# Designing a minibinder for a Nocardia cold-shock domain

The target is a cold-shock domain (CSD)-containing protein from Nocardia, possibly just one domain of it. The binder has 94 residues. Nothing here is measured: every structure and outcome is a computed prediction.

Target sequence: MKTGIVAWYDVKLGYGFIARGAGEKDLFVHFSGLADRDARIPVAGDAVVFDIEVGLRGPKAVNARILAGPGGEPQPAAVPERR

Starting binder: HLSPAERKEKERLEEQYRGYMRKQEKLLFESPGPPKLYANLLADMSRLGKKFQKAKADPINAIPKMKKVLKELEKAFKKFEKAFKKYEKELKNQ

The predicted pose of the binder on its target:
Amino acid sequence: MKTGIVAWYDVKLGYGFIARGAGEKDLFVHFSGLADRDARIPVAGDAVVFDIEVGLRGPKAVNARILAGPGGEPQPAAVPERR
Amino acid sequence: HLSPAERKEKERLEEQYRGYMRKQEKLLFESPGPPKLYANLLADMSRLGKKFQKAKADPINAIPKMKKVLKELEKAFKKFEKAFKKYEKELKNQ
């Protein structure tokens, strides 16, 4: 399992990119590669955990899950929305 | 904040951006080529997508900055097409 920060994600395109460590290329992520589609849509700055699938067209993220938002907030499925 | 005309123009530019980004995604799945060619296309998609989101978020100069990114997207398409045609020509000469 790998970790990264969402660089950007466009819900209307259904894909985006994950920034990784220094010297690594940003990693493509398609909507179908999101592990929990009932969770909120990824936004820039989200911390994510994922696996890398390498195909003929290069690497992509699969089974991607949001760990925390830009301020270190837990993903909504891990924290109740109500008080 | 934004006038109705400015709001409509931003929406138009976003649709043009998504048009380019959908075309680049299609090229990834439909264009056979060497791994370096795809790595460059992916790098351009990530970089220009990032620039477009930053441009769109600019409170003062979003429209001109979004238009500038669209010109970069067009250039990135032409760069990929040129590199792909060169690869195809070299393949036929082997």

The target's site spans strand residues A7, W8, D10, Y15, F17, F28 and H30, and loop residues K12, L13, K25, D26, L56 and R57. Two binder helices face it. Each variant is made from, and compared with, the baseline, meaning the best design so far.

## R to K at position 18

Q: Does this variant lose or gain predicted affinity relative to the baseline?

A: It loses a great deal. Binder R18, in helix 1, forms a salt bridge with target D10 and packs against D10, K12 and L13. With lysine, no reliable binding pose emerges. Positive charge alone seems insufficient; arginine's broad, flat tip may matter.

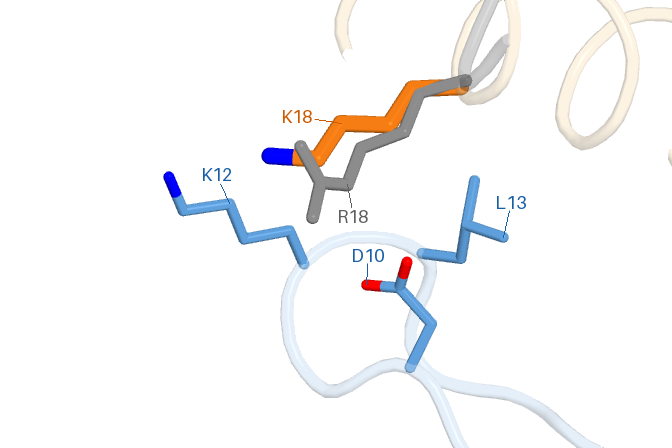
R to K at position 18, overlaid on the baseline pose, with the old side chain gray, the new one orange and target D10, K12 and L13 blue. Here and below, any dashes link polar atoms that lie close in one sampled model; the text counts only contacts that most of the models share.

## A to S at position 39

Q: Up, down or flat: predicted binding after this substitution?

A: Flat. Binder A39, in helix 2, has no consistent target contact. Serine's hydroxyl adds a hydrogen bond to target K25, without a clear benefit. The baseline keeps alanine.

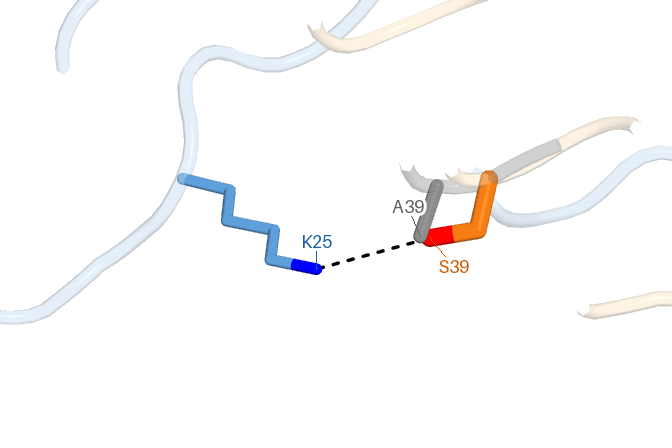
A to S at position 39, with target K25.

## L to F at position 42

Q: Does this substitution make the modelled association less stable?

A: No, it becomes more stable, and this variant becomes the baseline. Both side chains pack from helix 2 against target F17 and F28, but an aromatic ring probably fits those rings better. Binder F29 also gains packing and a backbone hydrogen bond with target R57.

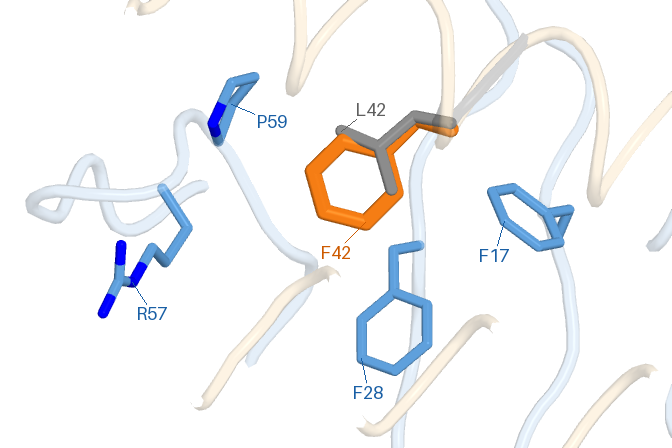
L to F at position 42, with target F17, F28 and R57.

## F to G at position 29

Q: Is the effect on predicted affinity positive, negative or null?

A: Strongly negative. Binder F29, in helix 1, rests against target F28 and R57 and makes a backbone hydrogen bond to R57. Glycine only grazes R57, and binder Y38 loses its hydrogen bond to that residue. Removing the ring probably leaves a gap and may loosen the helix.

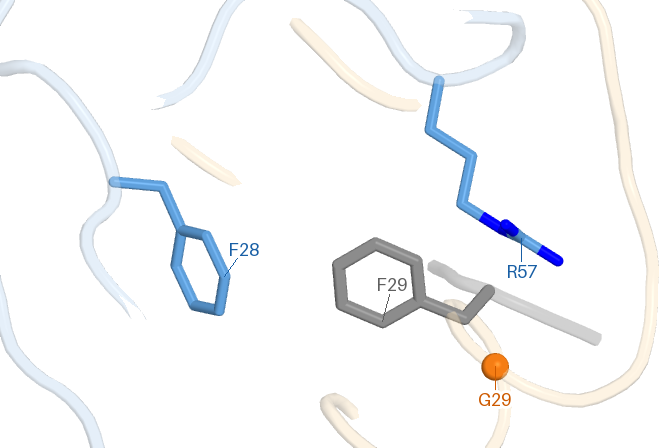
F to G at position 29, with target F28 and R57.

## E to D at position 25

Q: Does this substitution improve predicted binding?

A: No, it makes it much worse. Binder E25, in helix 1, lies against target Y15, which the shorter aspartate hardly reaches. Binder F29 gains packing with target H30, and binder P35 with target L56 and R57. However, hydrogen bonds from binder R22 to target K12, and from binder S31 and Y38 to target R57, disappear, suggesting a shifted fit.

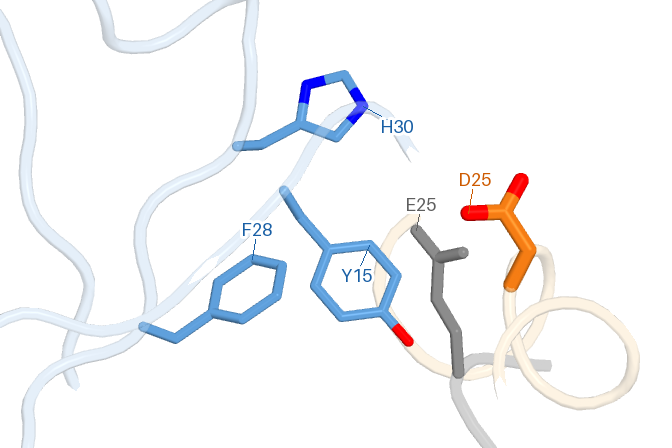
E to D at position 25, with target Y15, F28 and H30.

## P to W at position 32

Q: Does this variant lose or gain predicted affinity?

A: It loses affinity. Binder P32, in the loop between the helices, skims target R57, and tryptophan merely brushes L56 and R57. Binder F29's packing and Y38's hydrogen bond with R57 are lost. Proline's rigidity may help position these neighbors.

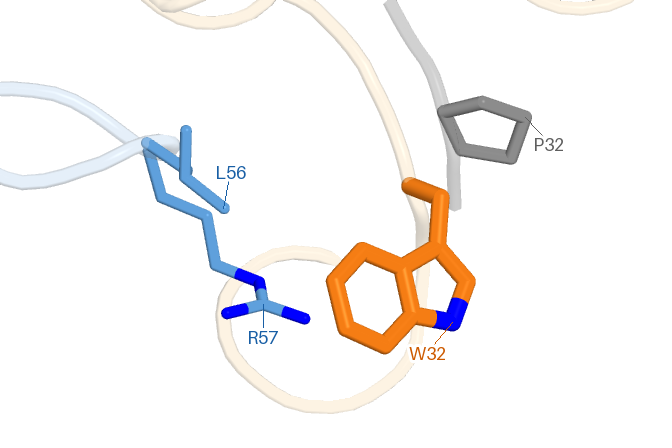
P to W at position 32, with target L56 and R57.

## Q to M at position 53

Q: Up, down or flat: computed binding after this substitution?

A: Sharply down. Binder Q53, in helix 2, packs against target W8. Methionine gives up that contact and only grazes target D10, while binder K50 also loses its packing with W8. Greater hydrophobicity apparently cannot replace glutamine's fit.

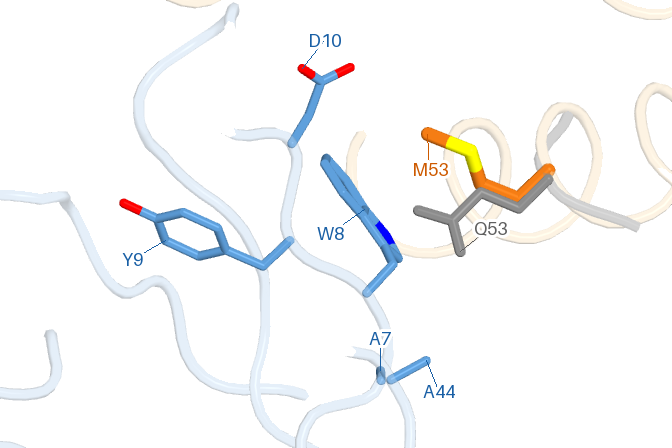
Q to M at position 53, with target W8 and D10.

## G to L at position 49

Q: Does this substitution make the modelled association less stable?

A: Yes, far less stable. Binder G49, in helix 2, makes only faint contact with target W8, yet leucine yields no dependable pose. Glycine probably leaves room for the tryptophan ring that a bulky side chain would take away.

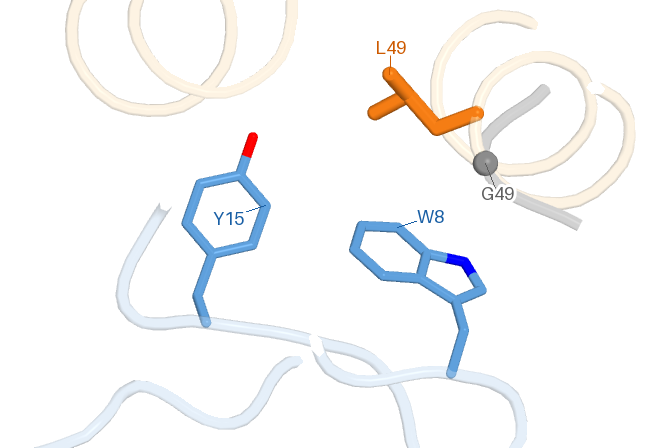
G to L at position 49, overlaid on the baseline pose, with target W8 and Y15.

## M to V at position 45

Q: Is the effect on predicted affinity positive, negative or null?

A: Strongly negative. Binder M45, in helix 2, packs against target Y15 and F17. Valine keeps both and adds W8, but binder F29's packing and Y38's hydrogen bond with target R57 vanish. A short, branched side chain may seat the helix less well than flexible methionine.

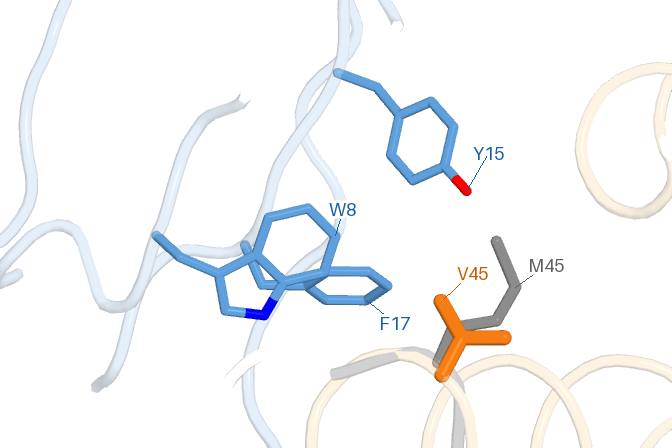
M to V at position 45, with target W8, Y15 and F17.

## F to H at position 42

Q: Does this substitution improve predicted binding?

A: No, it makes it worse. Histidine retains target F17 but loses F28. Binder Y17 gains packing with target L13, while binder F29 and Y38 lose interactions with target R57, and binder K50 with target W8. This aromatic patch seems to prefer a larger, nonpolar ring.

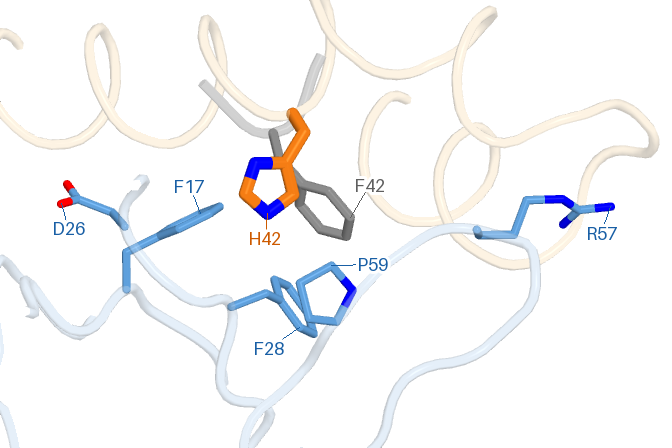
F to H at position 42, with target F17 and F28.

## L to I at position 28

Q: Does this variant lose or gain predicted affinity?

A: It loses substantially. Binder L28, in helix 1, has little contact with target R57 in this baseline. Isoleucine adds packing and a backbone hydrogen bond there, but binder Y38's bond to R57 and K50's packing with target W8 are lost. Branching near the backbone may disturb the helix.

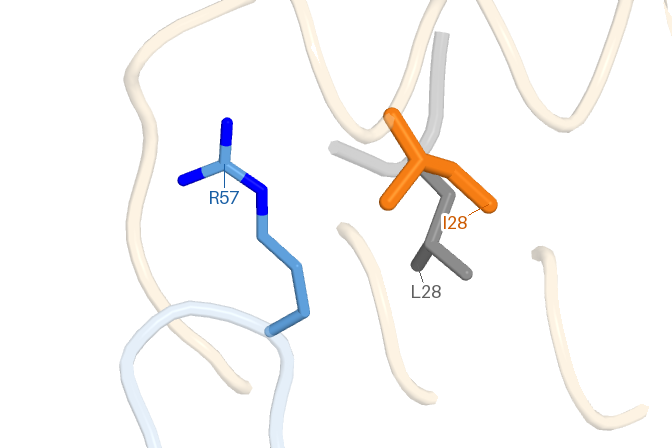
L to I at position 28, with target R57.

## F to L at position 29

Q: Up, down or flat: predicted binding after this substitution?

A: Far down. Replacing the ring that contacts target F28 and R57 leaves no convincing pose. Together with the glycine variant, this suggests that the position needs phenylalanine's broad, flat face as well as its hydrophobicity.

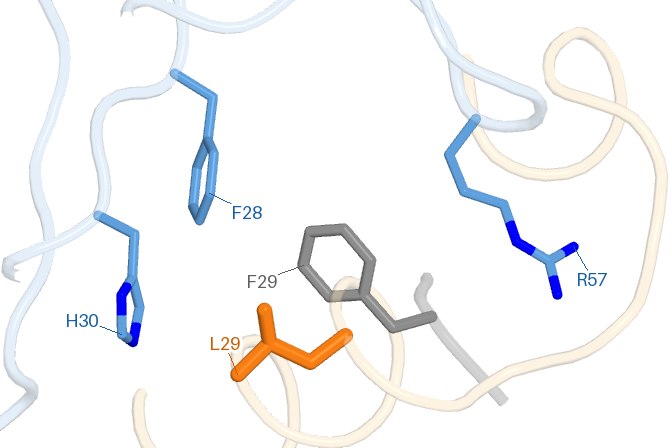
F to L at position 29, overlaid on the baseline pose, with target F28, H30 and R57.

## Y to S at position 38

Q: Does this substitution make the modelled association less stable?

A: No, stability is about the same, and the baseline keeps tyrosine. Binder Y38, in helix 2, packs against and hydrogen-bonds to target R57. Serine scarcely reaches it, and binder M21 loses packing with target Y15. Losing the Y38 bond is therefore unlikely, by itself, to explain the declines in other variants.

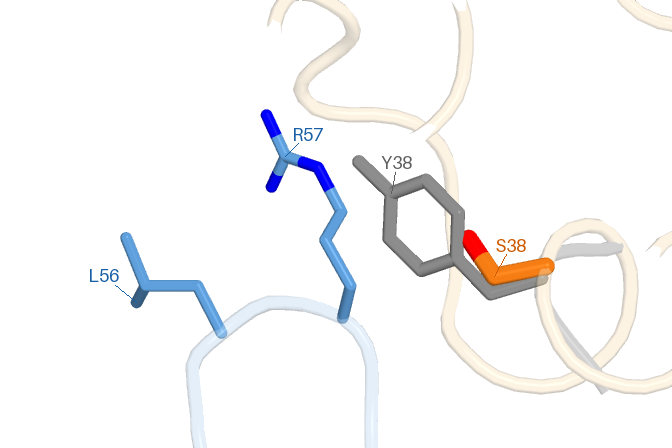
Y to S at position 38, with target L56 and R57.

## E to R at position 25

Q: Is the effect on predicted affinity positive, negative or null?

A: Negative. Arginine preserves packing with target Y15 and adds a hydrogen bond to the backbone of target L13. However, binder F29's packing and Y38's hydrogen bond with target R57 disappear. The extra length or reversed charge may unsettle the neighboring contacts.

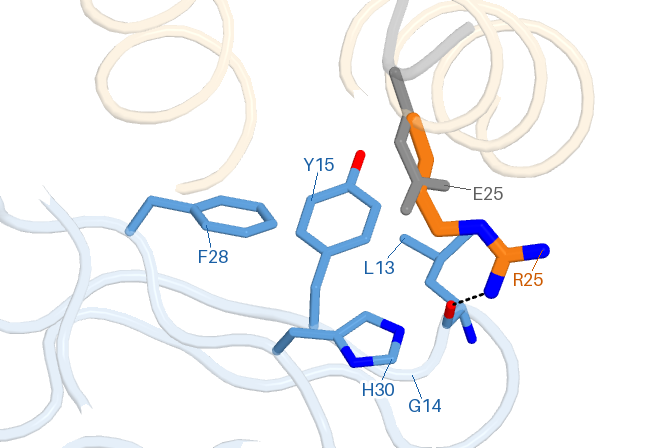
E to R at position 25, with target L13 and Y15.

## A to S at position 39, alongside F42

Q: Does this substitution improve predicted binding in the current baseline?

A: Yes, greatly, and this variant becomes the baseline. Serine again supplies a hydrogen bond to target K25 that alanine cannot make. The earlier variant differs only in having L42, so F42 may position the helix to benefit from the bond. The contacts do not explain the difference, and variation between predictions could contribute.

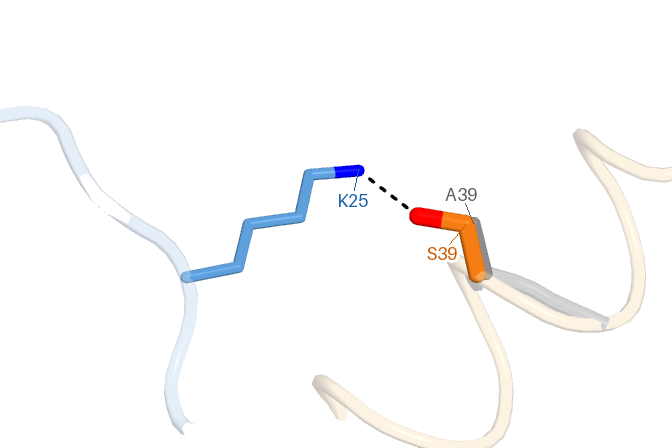
A to S at position 39, with target K25.

## L to K at position 28

Q: Does this variant lose or gain predicted affinity?

A: It loses heavily. In this baseline, binder L28 makes a backbone hydrogen bond to target R57. Lysine gives no trustworthy pose. Its charge may repel R57, although uncharged isoleucine also fares poorly, so leucine's shape probably matters too.

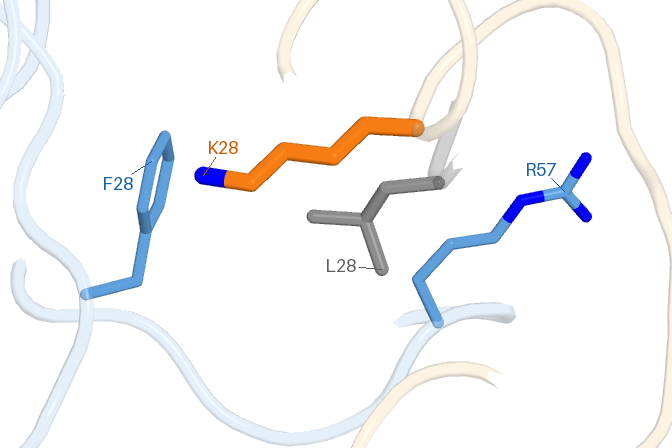
L to K at position 28, overlaid on the baseline pose, with target F28 and R57.

## E to S at position 25

Q: Up, down or flat: computed binding after this substitution?

A: Steeply down. Serine still contacts target Y15, but binder M21 no longer packs there. Hydrogen bonds from binder R22 to target K12 and from binder S31 to target R57 also break. Since aspartate, arginine and serine all fall short, glutamate's combination of length and charge may help align helix 1.

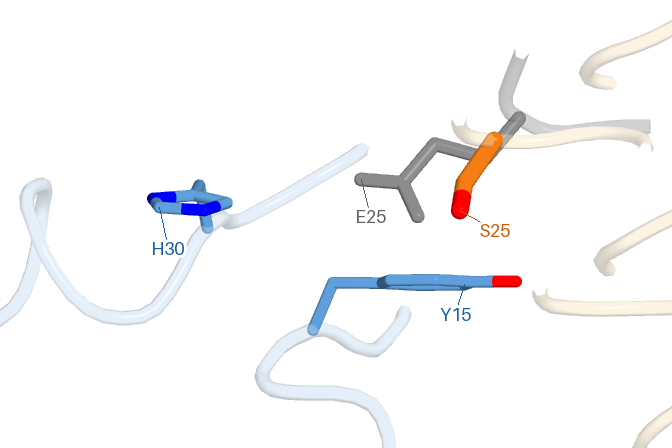
E to S at position 25, with target Y15 and H30.

## R to Y at position 18

Q: Does this substitution make the modelled association less stable?

A: Yes, much less stable. Tyrosine still packs against target D10, K12 and L13, but a neutral hydrogen bond replaces the D10 salt bridge. Binder R22 loses packing with target L13, and binder K50 with target A7 and W8. Removing the like charge near K12 apparently does not compensate.

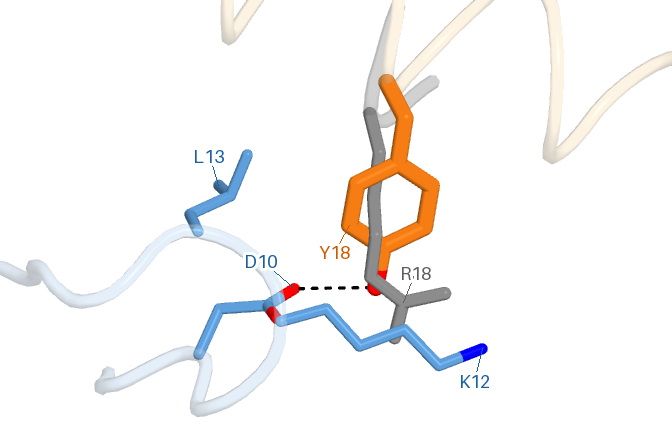
R to Y at position 18, with target D10, K12 and L13.

## R to N at position 18

Q: Is the effect on predicted affinity positive, negative or null?

A: Strongly negative. Short, neutral asparagine keeps only the packing with target L13, which binder Y17 now also contacts. Binder Y38 and S39 lose their hydrogen bonds to target R57 and K25, and binder K50 loses packing with target A7. With lysine and tyrosine also faring poorly, arginine's reach, shape and charge probably work together.

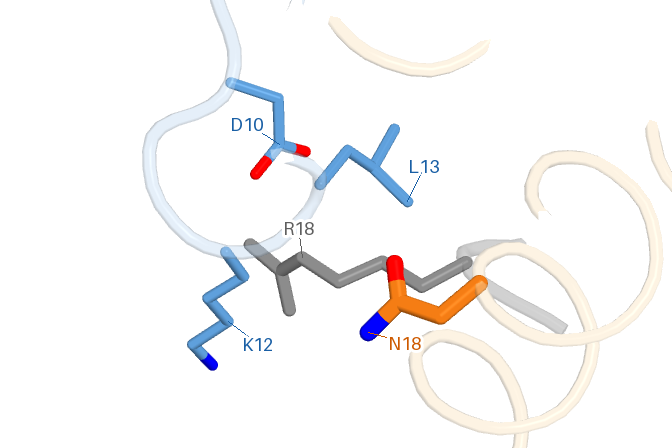
R to N at position 18, with target D10, K12 and L13.

## The resulting design

The best design carries L to F at position 42 and A to S at position 39. It is predicted to bind far better than the starting binder, with a confidently modelled interface.

Final binder: HLSPAERKEKERLEEQYRGYMRKQEKLLFESPGPPKLYSNLFADMSRLGKKFQKAKADPINAIPKMKKVLKELEKAFKKFEKAFKKYEKELKNQ

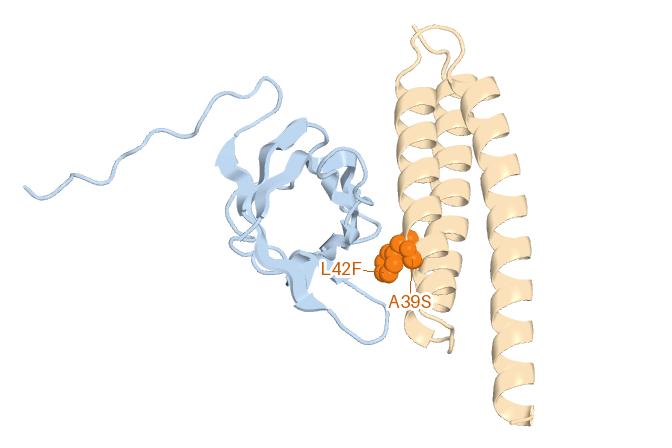
The final complex, with the target pale blue, the binder pale orange and the substituted side chains as orange spheres.

## What this target wants

The predictions favor close-fitting cover for the target's aromatic residues. Binder F42 sits against target F17, F28 and R57, binder F29 against target F28 and R57, and flexible binder M45 against target Y15 and F17. Beside target W8, they favor glycine at binder position 49 and glutamine at 53.

Among polar contacts, they favor binder R18 paired with target D10, E25 against target Y15 and, with F42 present, S39 bonded to target K25. Binder L28 and P32 are best retained near target R57, whereas position 38 tolerates serine. Binder M21, R22, S46 and K50 also make interface contacts, including K50's salt bridge with target D26, but no variant tests them.

The predictions argue against bulk at binder position 49, smaller side chains at 29, a polar ring at 42 and branching near the backbone at 28 or 45. Even conservative substitutions at 18 and 25 are costly, and a new contact is no assurance of better predicted binding when others are lost.